# Side-chain choices in a minibinder against a histidine phosphatase family protein

The target is a histidine phosphatase family protein. The site is built mostly from loops, with some helical surface, and mixes charged side chains with aromatic and other nonpolar ones.

Target sequence: MTPTRFFLIRHAIVEPSARVVMYGDMDVAICSLAMAQESAAYAWLAARLPPGARWFHSPLSRTRATAEAIFAAGYGPAEPEVEPRFAEQHLGQWQGVTHEEMTRLLTEPAHPFWPHSAFERPPGGESLQDVIGRVGPALEEMAERLEGMDVVVVAHGGSIRAAVAHAMGLDPHQAFQLSVKNLSLTRLERHGAHWRVGSVNEEPPPGAAA

The starting design is a 73-residue minibinder: SSNPAYVRWVTNKLKERHPGIDASKFDDLLDQLDAGDDADDVLAKLFDVMGGAGISPKQLQEEIFDIFAEEMQ

Here is the predicted structure of the unmutated complex.
Amino acid sequence: MTPTRFFLIRHAIVEPSARVVMYGDMDVAICSLAMAQESAAYAWLAARLPPGARWFHSPLSRTRATAEAIFAAGYGPAEPEVEPRFAEQHLGQWQGVTHEEMTRLLTEPAHPFWPHSAFERPPGGESLQDVIGRVGPALEEMAERLEGMDVVVVAHGGSIRAAVAHAMGLDPHQAFQLSVKNLSLTRLERHGAHWRVGSVNEEPPPGAAA
Amino acid sequence: SSNPAYVRWVTNKLKERHPGIDASKFDDLLDQLDAGDDADDVLAKLFDVMGGAGISPKQLQEEIFDIFAEEMQ
């Protein structure tokens, strides 16, 4: 049986005005200047992704804009579907708060690699476990419906960590040990009832500019 | 007042990103945090360490925002 292959891409970096706060699932824009400067990264993704894949992006505009940049960089036209279950973690009352001010709202001990706990559920928002609880079923449903196909999902740091956590049975603490950079590629495979992680956080080579 | 976990995280990230700065300067700050020193005082010293390397407070703040965008969201 040919495995279903998932190619998860974290969206491009957001505009500078959005970077000053925790934005979570707010619909913030990508940085057009950074996008113009990252043309080699988009070309690298376009060359690396399998032709004829089924494309998805989250409901947030930054994921659509990233997908379109990959299409324009040599992948060619595709018609992505929106997959709401891959939206970024909703950060509730943390959304719109500066990163430093957010750390004064915490009720759990910080993670060794993050300024906050992987187990925190911001008031009115989601924990990372809640994100795993919606991303995991999405992956299972997509793998059954698209059995044997190549699937590209443009998504977010939190939802990609959640996808890897589902595939490997990680808890949120372990998921926070994963680095997932902007424009990185993460590959998951579904072989029958089993997941295999092909890679996490593949980055464009330094100086990948043509 | 600054959260010690926040200051520790930022200090470690700047250490990783600036291999040209003497690593002992970052390690001294991490030791001060581990010893229970005031996190606001350690953060101010971190800005001084970066300033000694020619990185202005504005440039440092912008880099910290970029680190959060690259790593967390």
């Amino acid at each position: 049986m040919t495995p279903t292959r998932f190619f998860l891409i974290r969206h491009a970096i957001v505009e500078p005005s959005a970077r000053v706060v925790m934005y979570g699932d707010m619909d913030v824009a990508i940085c057009s200047l950074a996008m113009a400067q990252e043309s080699a990264a988009y070309a690298w993704l376009a060359a690396r992704l399998p032709p004829g894949a089924r494309w998805f992006h989250s409901p947030l505009s930054r994921t659509r804009a990233t997908a379109e940049a990959i299409f324009a960089a040599g992948y060619g036209p595709a018609e992505p579907e929106v997959e709401p279950r891959f939206a970024e973690q909703h950060l509730g009352q943390w959304q719109g708060v500066t990163h430093e001010e957010m750390t004064r709202l915490l009720t759990e001990p910080a993670h060794p690699f993050w300024p906050h706990s992987a187990f925190e559920r911001p008031p009115g928002g989601e924990s990372l476990q809640d994100v795993i609880g919606r991303v995991g079923p999405a992956l299972e449903e997509m793998a059954e419906r698209l059995e044997g196909m190549d699937v590209v999902v443009v998504a977010h740091g939190g939802s990609i960590r959640a996808a890897v956590a589902h595939a490997m049975g990680l808890d949120p603490h372990q998921a926070f040990q994963l680095s997932v950079k902007n424009l990185s590629l993460t590959r998951l495979e579904r072989h029958g009832a089993h997941w295999r992680v092909g890679s996490v956080n593949e980055e464009p080579p330094p100086g990948a500019a043509a | 007042s600054s959260n010690p976990a926040y200051v520790r995280w930022v200090t470690n990230k700047l250490k990783e990103r600036h291999p040209g700065i003497d690593a002992s300067k970052f390690d001294d700050l991490l030791d001060q945090l581990d010893a229970g020193d005031d996190a606001d005082d350690v953060l101010a010293k971190l800005f001084d360490v970066m300033g000694g390397a020619g990185i202005s407070p504005k440039q440092l703040q912008e880099e910290i925002f970029d680190i959060f965008a690259e790593e967390m969201q």

All structures and binding outcomes here are computational predictions, and none comes from an assay. Each mutant is made from the running best and compared with it.

## The first helix and the C-terminal end

Calculations indicate that A5L disfavors complex formation. Ala5, in the binder's first helix, only grazes target Ala110 and Pro115. Leucine rests against target Pro112, and binder Phe65 picks up a contact with target His99. These added contacts don't explain the decline, and the starting design remains the running best.

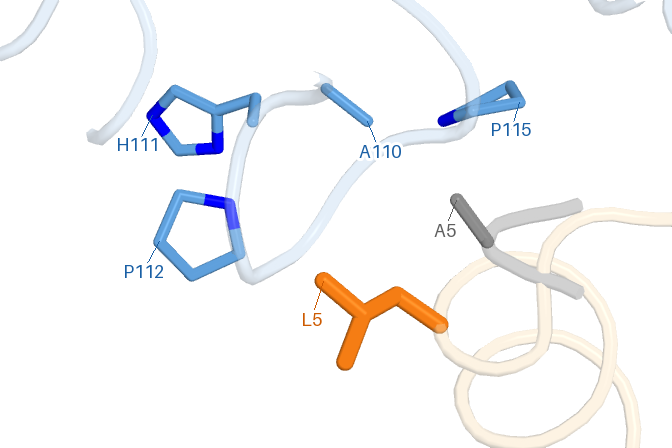
A5L, with the old side chain in gray, the new one in orange, and target Ala110, Pro112 and Pro115 in blue. In every panel, a dashed line is a polar contact in that particular model; a bond that most other predictions lack is treated as absent in the text.

At the binder's C-terminus, Q73M makes little difference to predicted affinity. Gln73 lies against target Met22 and Tyr23. Its backbone hydrogen-bonds to target Arg10 and Tyr23, and its side chain to the target backbone at Val21, Tyr23 and Gly24. Methionine keeps the packing but trades those bonds for one from its backbone to target His11, which suggests the amide is dispensable. Gln73 stays.

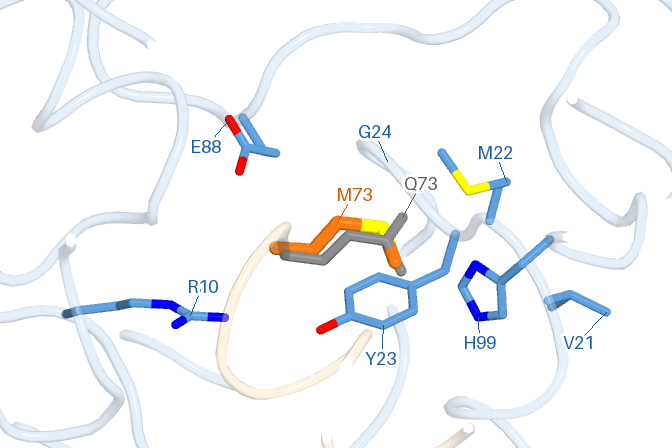
Q73M beside target Arg10, Val21, Met22, Tyr23 and Gly24.

## The fourth helix near target Arg10 and Ile13

Should E70R be made, recognition of the target is predicted to improve. Both residues hydrogen-bond through their backbone to target Arg10, but arginine also lays its side chain against target Ile13, a contact that binder Ala69 gives up. Arginine's long aliphatic stem may cover this nonpolar spot better, and the reversed charge could also matter. This mutant becomes the running best.

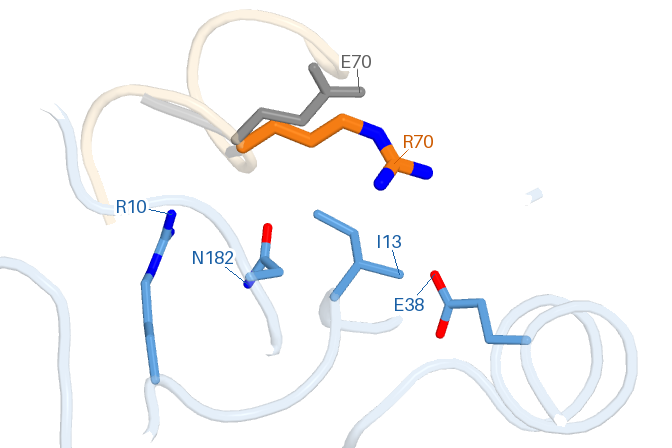
E70R with target Arg10, Ile13, Glu38 and Asn182.

R70N is expected to weaken binding. Asparagine keeps the backbone bond to target Arg10, touches target Lys181 and hydrogen-bonds to the backbone of target Asn182, while target Ile13 goes back to binder Ala69. The new contacts apparently don't make up for arginine's reach or charge, so Arg70 is kept.

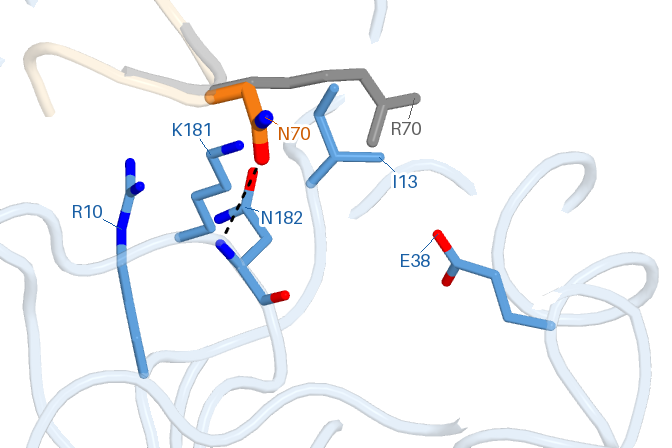
R70N with target Arg10, Ile13, Lys181 and Asn182.

The calculations indicate that A69R strongly disfavors complex formation. Binder Ala69 sits against target Arg19, with its backbone bonded to target Arg10. The mutant cannot be placed reliably on the target, so there are no new contacts to inspect. A bulky cation beside these arginines plausibly brings both crowding and repulsion. Ala69 stays.

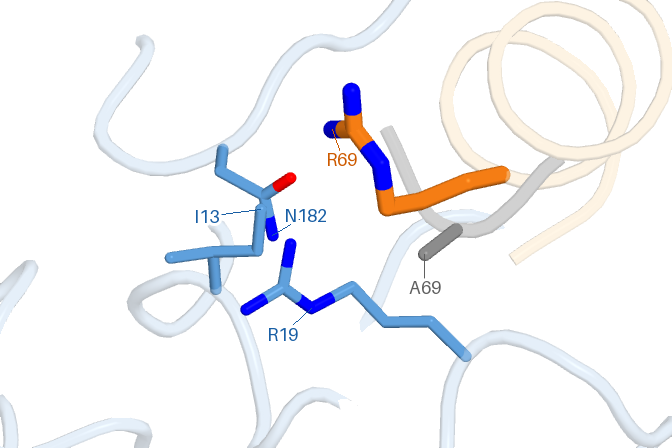
A69R near target Ile13, Arg19 and Asn182.

## The aromatic face of the first helix

Within the binder, Y6R sharply decreases predicted affinity. In the running best, Tyr6 lies across target His99, Glu100 and Thr103, while the arginine mutant yields no trustworthy bound structure. A nearby glutamate might seem a natural partner for arginine, but this helical surface probably needs the broad packing that a ring provides. Tyr6 is retained.

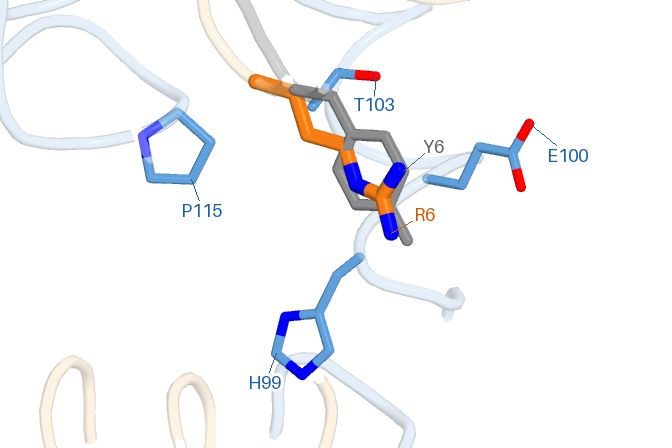
Y6R with target His99, Glu100, Thr103 and Pro115.

If W9L is made, modelled recognition of the target deteriorates. Binder Trp9 nestles against target Phe113, Trp114 and Pro115 and donates a hydrogen bond to the Phe113 backbone. Leucine touches the same residues without that bond. It also lacks a flat aromatic face, a likely handicap on a loop made of rings, and the substitution is dropped.

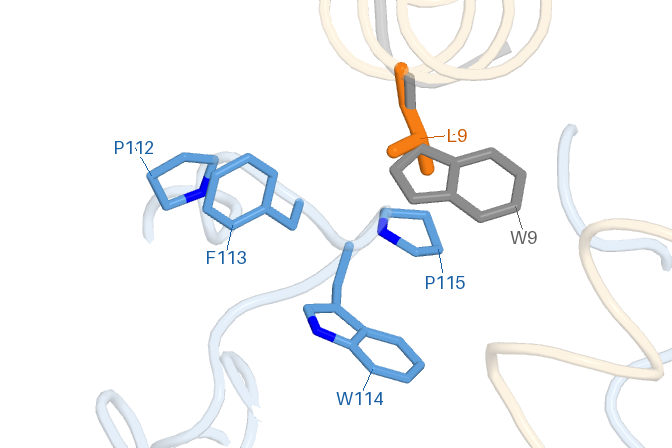
W9L against target Phe113, Trp114 and Pro115.

## Around target Arg19, Met22 and Tyr23

A69N is expected to weaken binding. Asparagine preserves alanine's contacts with target Arg10 and Arg19 and adds a hydrogen bond to the Arg19 backbone. Elsewhere, binder Tyr6 reaches target Pro115 and binder Phe68 reaches target Met22, but binder Asp66 loses its salt bridge to target Arg19. Together with A69R, this suggests that a larger residue here disturbs how the helix seats. Alanine remains.

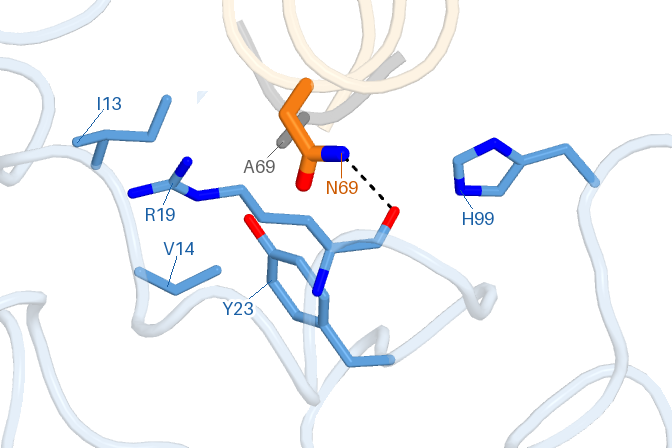
A69N among target Ile13, Arg19, Tyr23 and His99.

By calculation, Q73F disfavors complex formation. Phenylalanine extends the packing from target Met22 and Tyr23 to Gly24, Glu88 and Leu91, and glutamine's hydrogen bonds give way to backbone bonds with target His11 and Gly157. Nearby, binder Ala69 gains target Ile13, binder Glu71 gains target Trp114, and binder Met72 loses target Pro115. Fitting the rigid ring may push the C-terminal end into a poorer position despite the wider contact. Gln73 is kept.

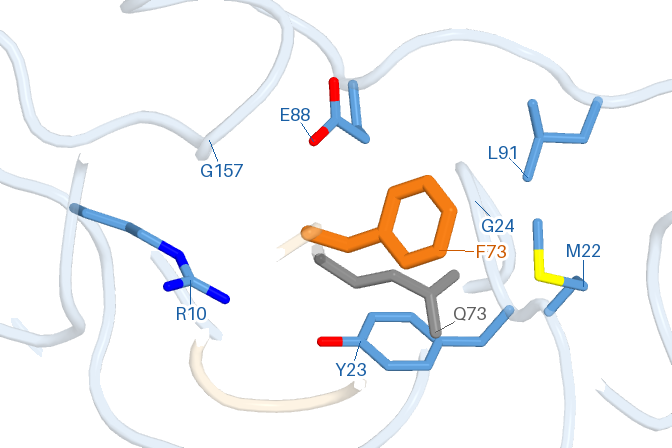
Q73F with target Met22, Tyr23, Gly24, Glu88, Leu91 and Gly157.

## The target loop around Pro115

In the binder's fourth helix, F68W leaves predicted affinity about the same. Phe68 rests on target His99 and Pro115. Tryptophan holds both and spreads to target Met22, Met102 and His116, while binder Tyr6 also meets target Pro115. There seems to be room for the larger ring but no net reward, so Phe68 stays.

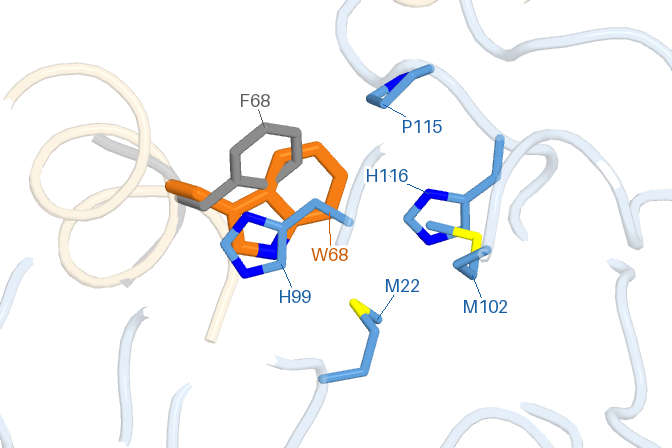
F68W with target Met22, His99, Met102, Pro115 and His116.

Should W9F be made, recognition of the target is predicted to improve. Phenylalanine covers target Phe113, Trp114 and Pro115 as tryptophan does, but cannot form the hydrogen bond to the Phe113 backbone. Leucine lacks that bond too and fares worse, so the useful feature is probably an aromatic ring, with the smaller one fitting better. W9F joins E70R in the running best.

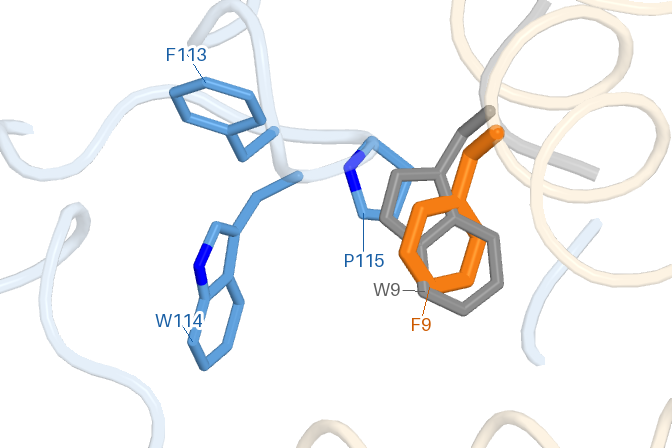
W9F against target Phe113, Trp114 and Pro115.

## The target stretch from Arg19 to Gly24

Q73V is expected to weaken binding. In the running best, Gln73 touches target Met22 and Tyr23, bonds through its backbone to target Arg10, His11 and Tyr23, and bonds through its side chain to the target backbone at Val21 and Tyr23. Valine retains only the Arg10 bond and the Tyr23 packing. Since methionine is tolerated while valine and phenylalanine are not, the pocket appears to prefer a long, flexible, unbranched chain. Glutamine is retained.

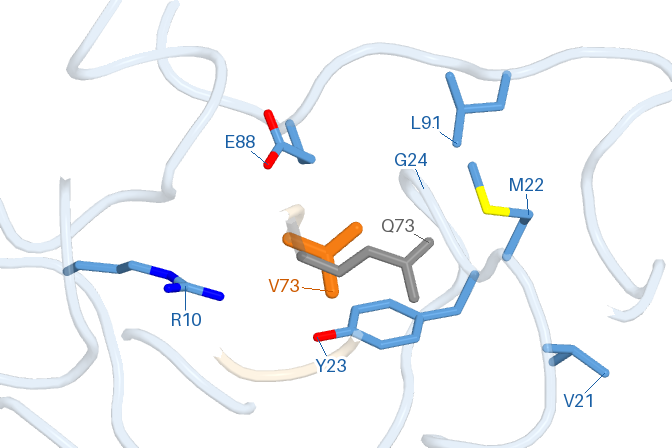
Q73V beside target Arg10, Val21, Met22 and Tyr23.

Calculations indicate that F65N favors complex formation. Phenylalanine and asparagine both lie against target Arg19 and Val20 from the binder's fourth helix, so the contacts don't account for the gain. One possibility is that a small polar group is more comfortable next to the salt bridge between binder Asp66 and target Arg19. F65N is carried into the running best.

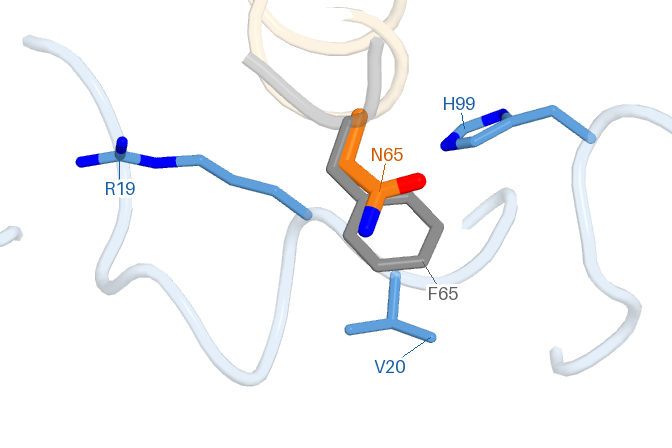
F65N with target Arg19, Val20 and His99.

## The target loop from Pro112 to His116

Within the binder's first helix, N12R does not appreciably alter predicted affinity. Asn12 has no consistent contact with the target, whereas arginine reaches out to hydrogen-bond with the backbone of target Pro112. The backbone of binder Glu71 also gains a bond to target Arg161. The cost of ordering and desolvating a long side chain may cancel these gains, and Asn12 stays.

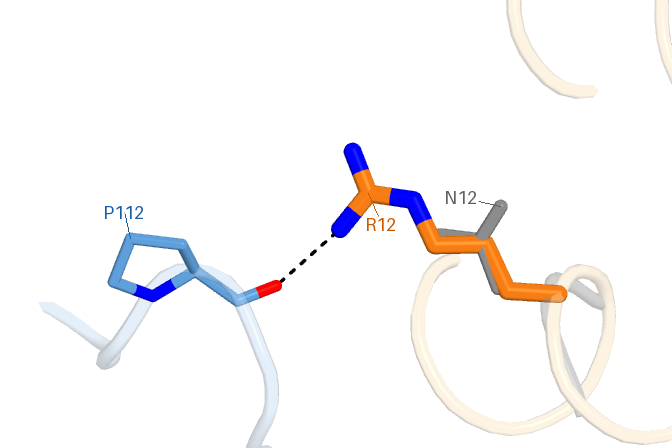
N12R near target Pro112.

If M72V is made, modelled recognition continues essentially unaltered. Met72, at the end of the binder's fourth helix, touches target Trp114, Pro115 and His116. Valine keeps Trp114 and Pro115 but falls short of His116, and binder Gln73 loses its backbone bond to target His11. The lost contacts seem to contribute little on balance. The running best keeps Met72.

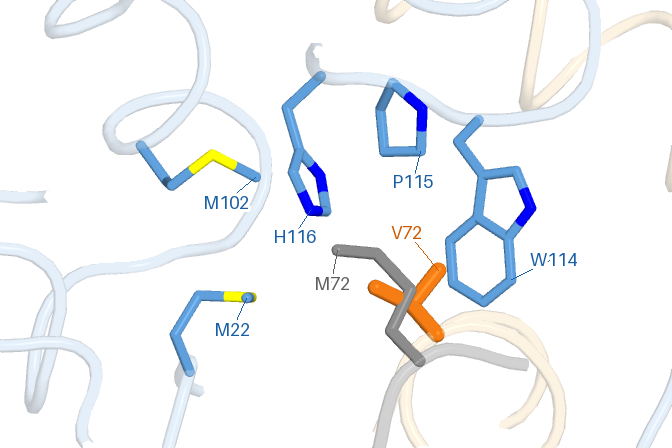
M72V with target Trp114, Pro115 and His116.

## What the target wants from a binder

The best design overall combines E70R, W9F and F65N. Its predicted binding is far better than that of the start, and its interface is modelled with confidence.

Its sequence: SSNPAYVRFVTNKLKERHPGIDASKFDDLLDQLDAGDDADDVLAKLFDVMGGAGISPKQLQEEINDIFAREMQ

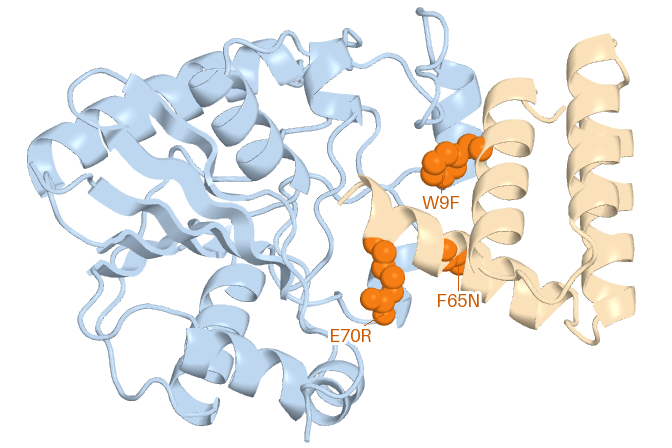
The whole final complex, with the target in pale blue, the binder in pale orange, and the side chains from W9F, F65N and E70R as orange spheres.

The predictions favor an interface carried by the binder's first helix, fourth helix and C-terminal residue. In the first helix they favor aromatic rings: Tyr6 on target His99, Glu100 and Thr103, and Phe9 on target Phe113, Trp114 and Pro115. In the fourth helix they favor Asn65 over phenylalanine, a small Ala69 against target Arg19, and a long Arg70 over target Ile13, with binder Asp66 still paired to target Arg19. Binder position 73 does best with a flexible, unbranched glutamine or methionine against target Met22 and Tyr23.

There is some freedom at binder positions 68 (phenylalanine or tryptophan), 72 (methionine or valine) and 12 (asparagine or arginine). The predictions argue most strongly against arginine at binder position 6 or 69, and also against leucine at 5 or 9, asparagine at 69 or 70, and phenylalanine or valine at 73. Several mutants add contacts without improving predicted binding, so side-chain size and shape appear to be a better guide here than extra contacts alone.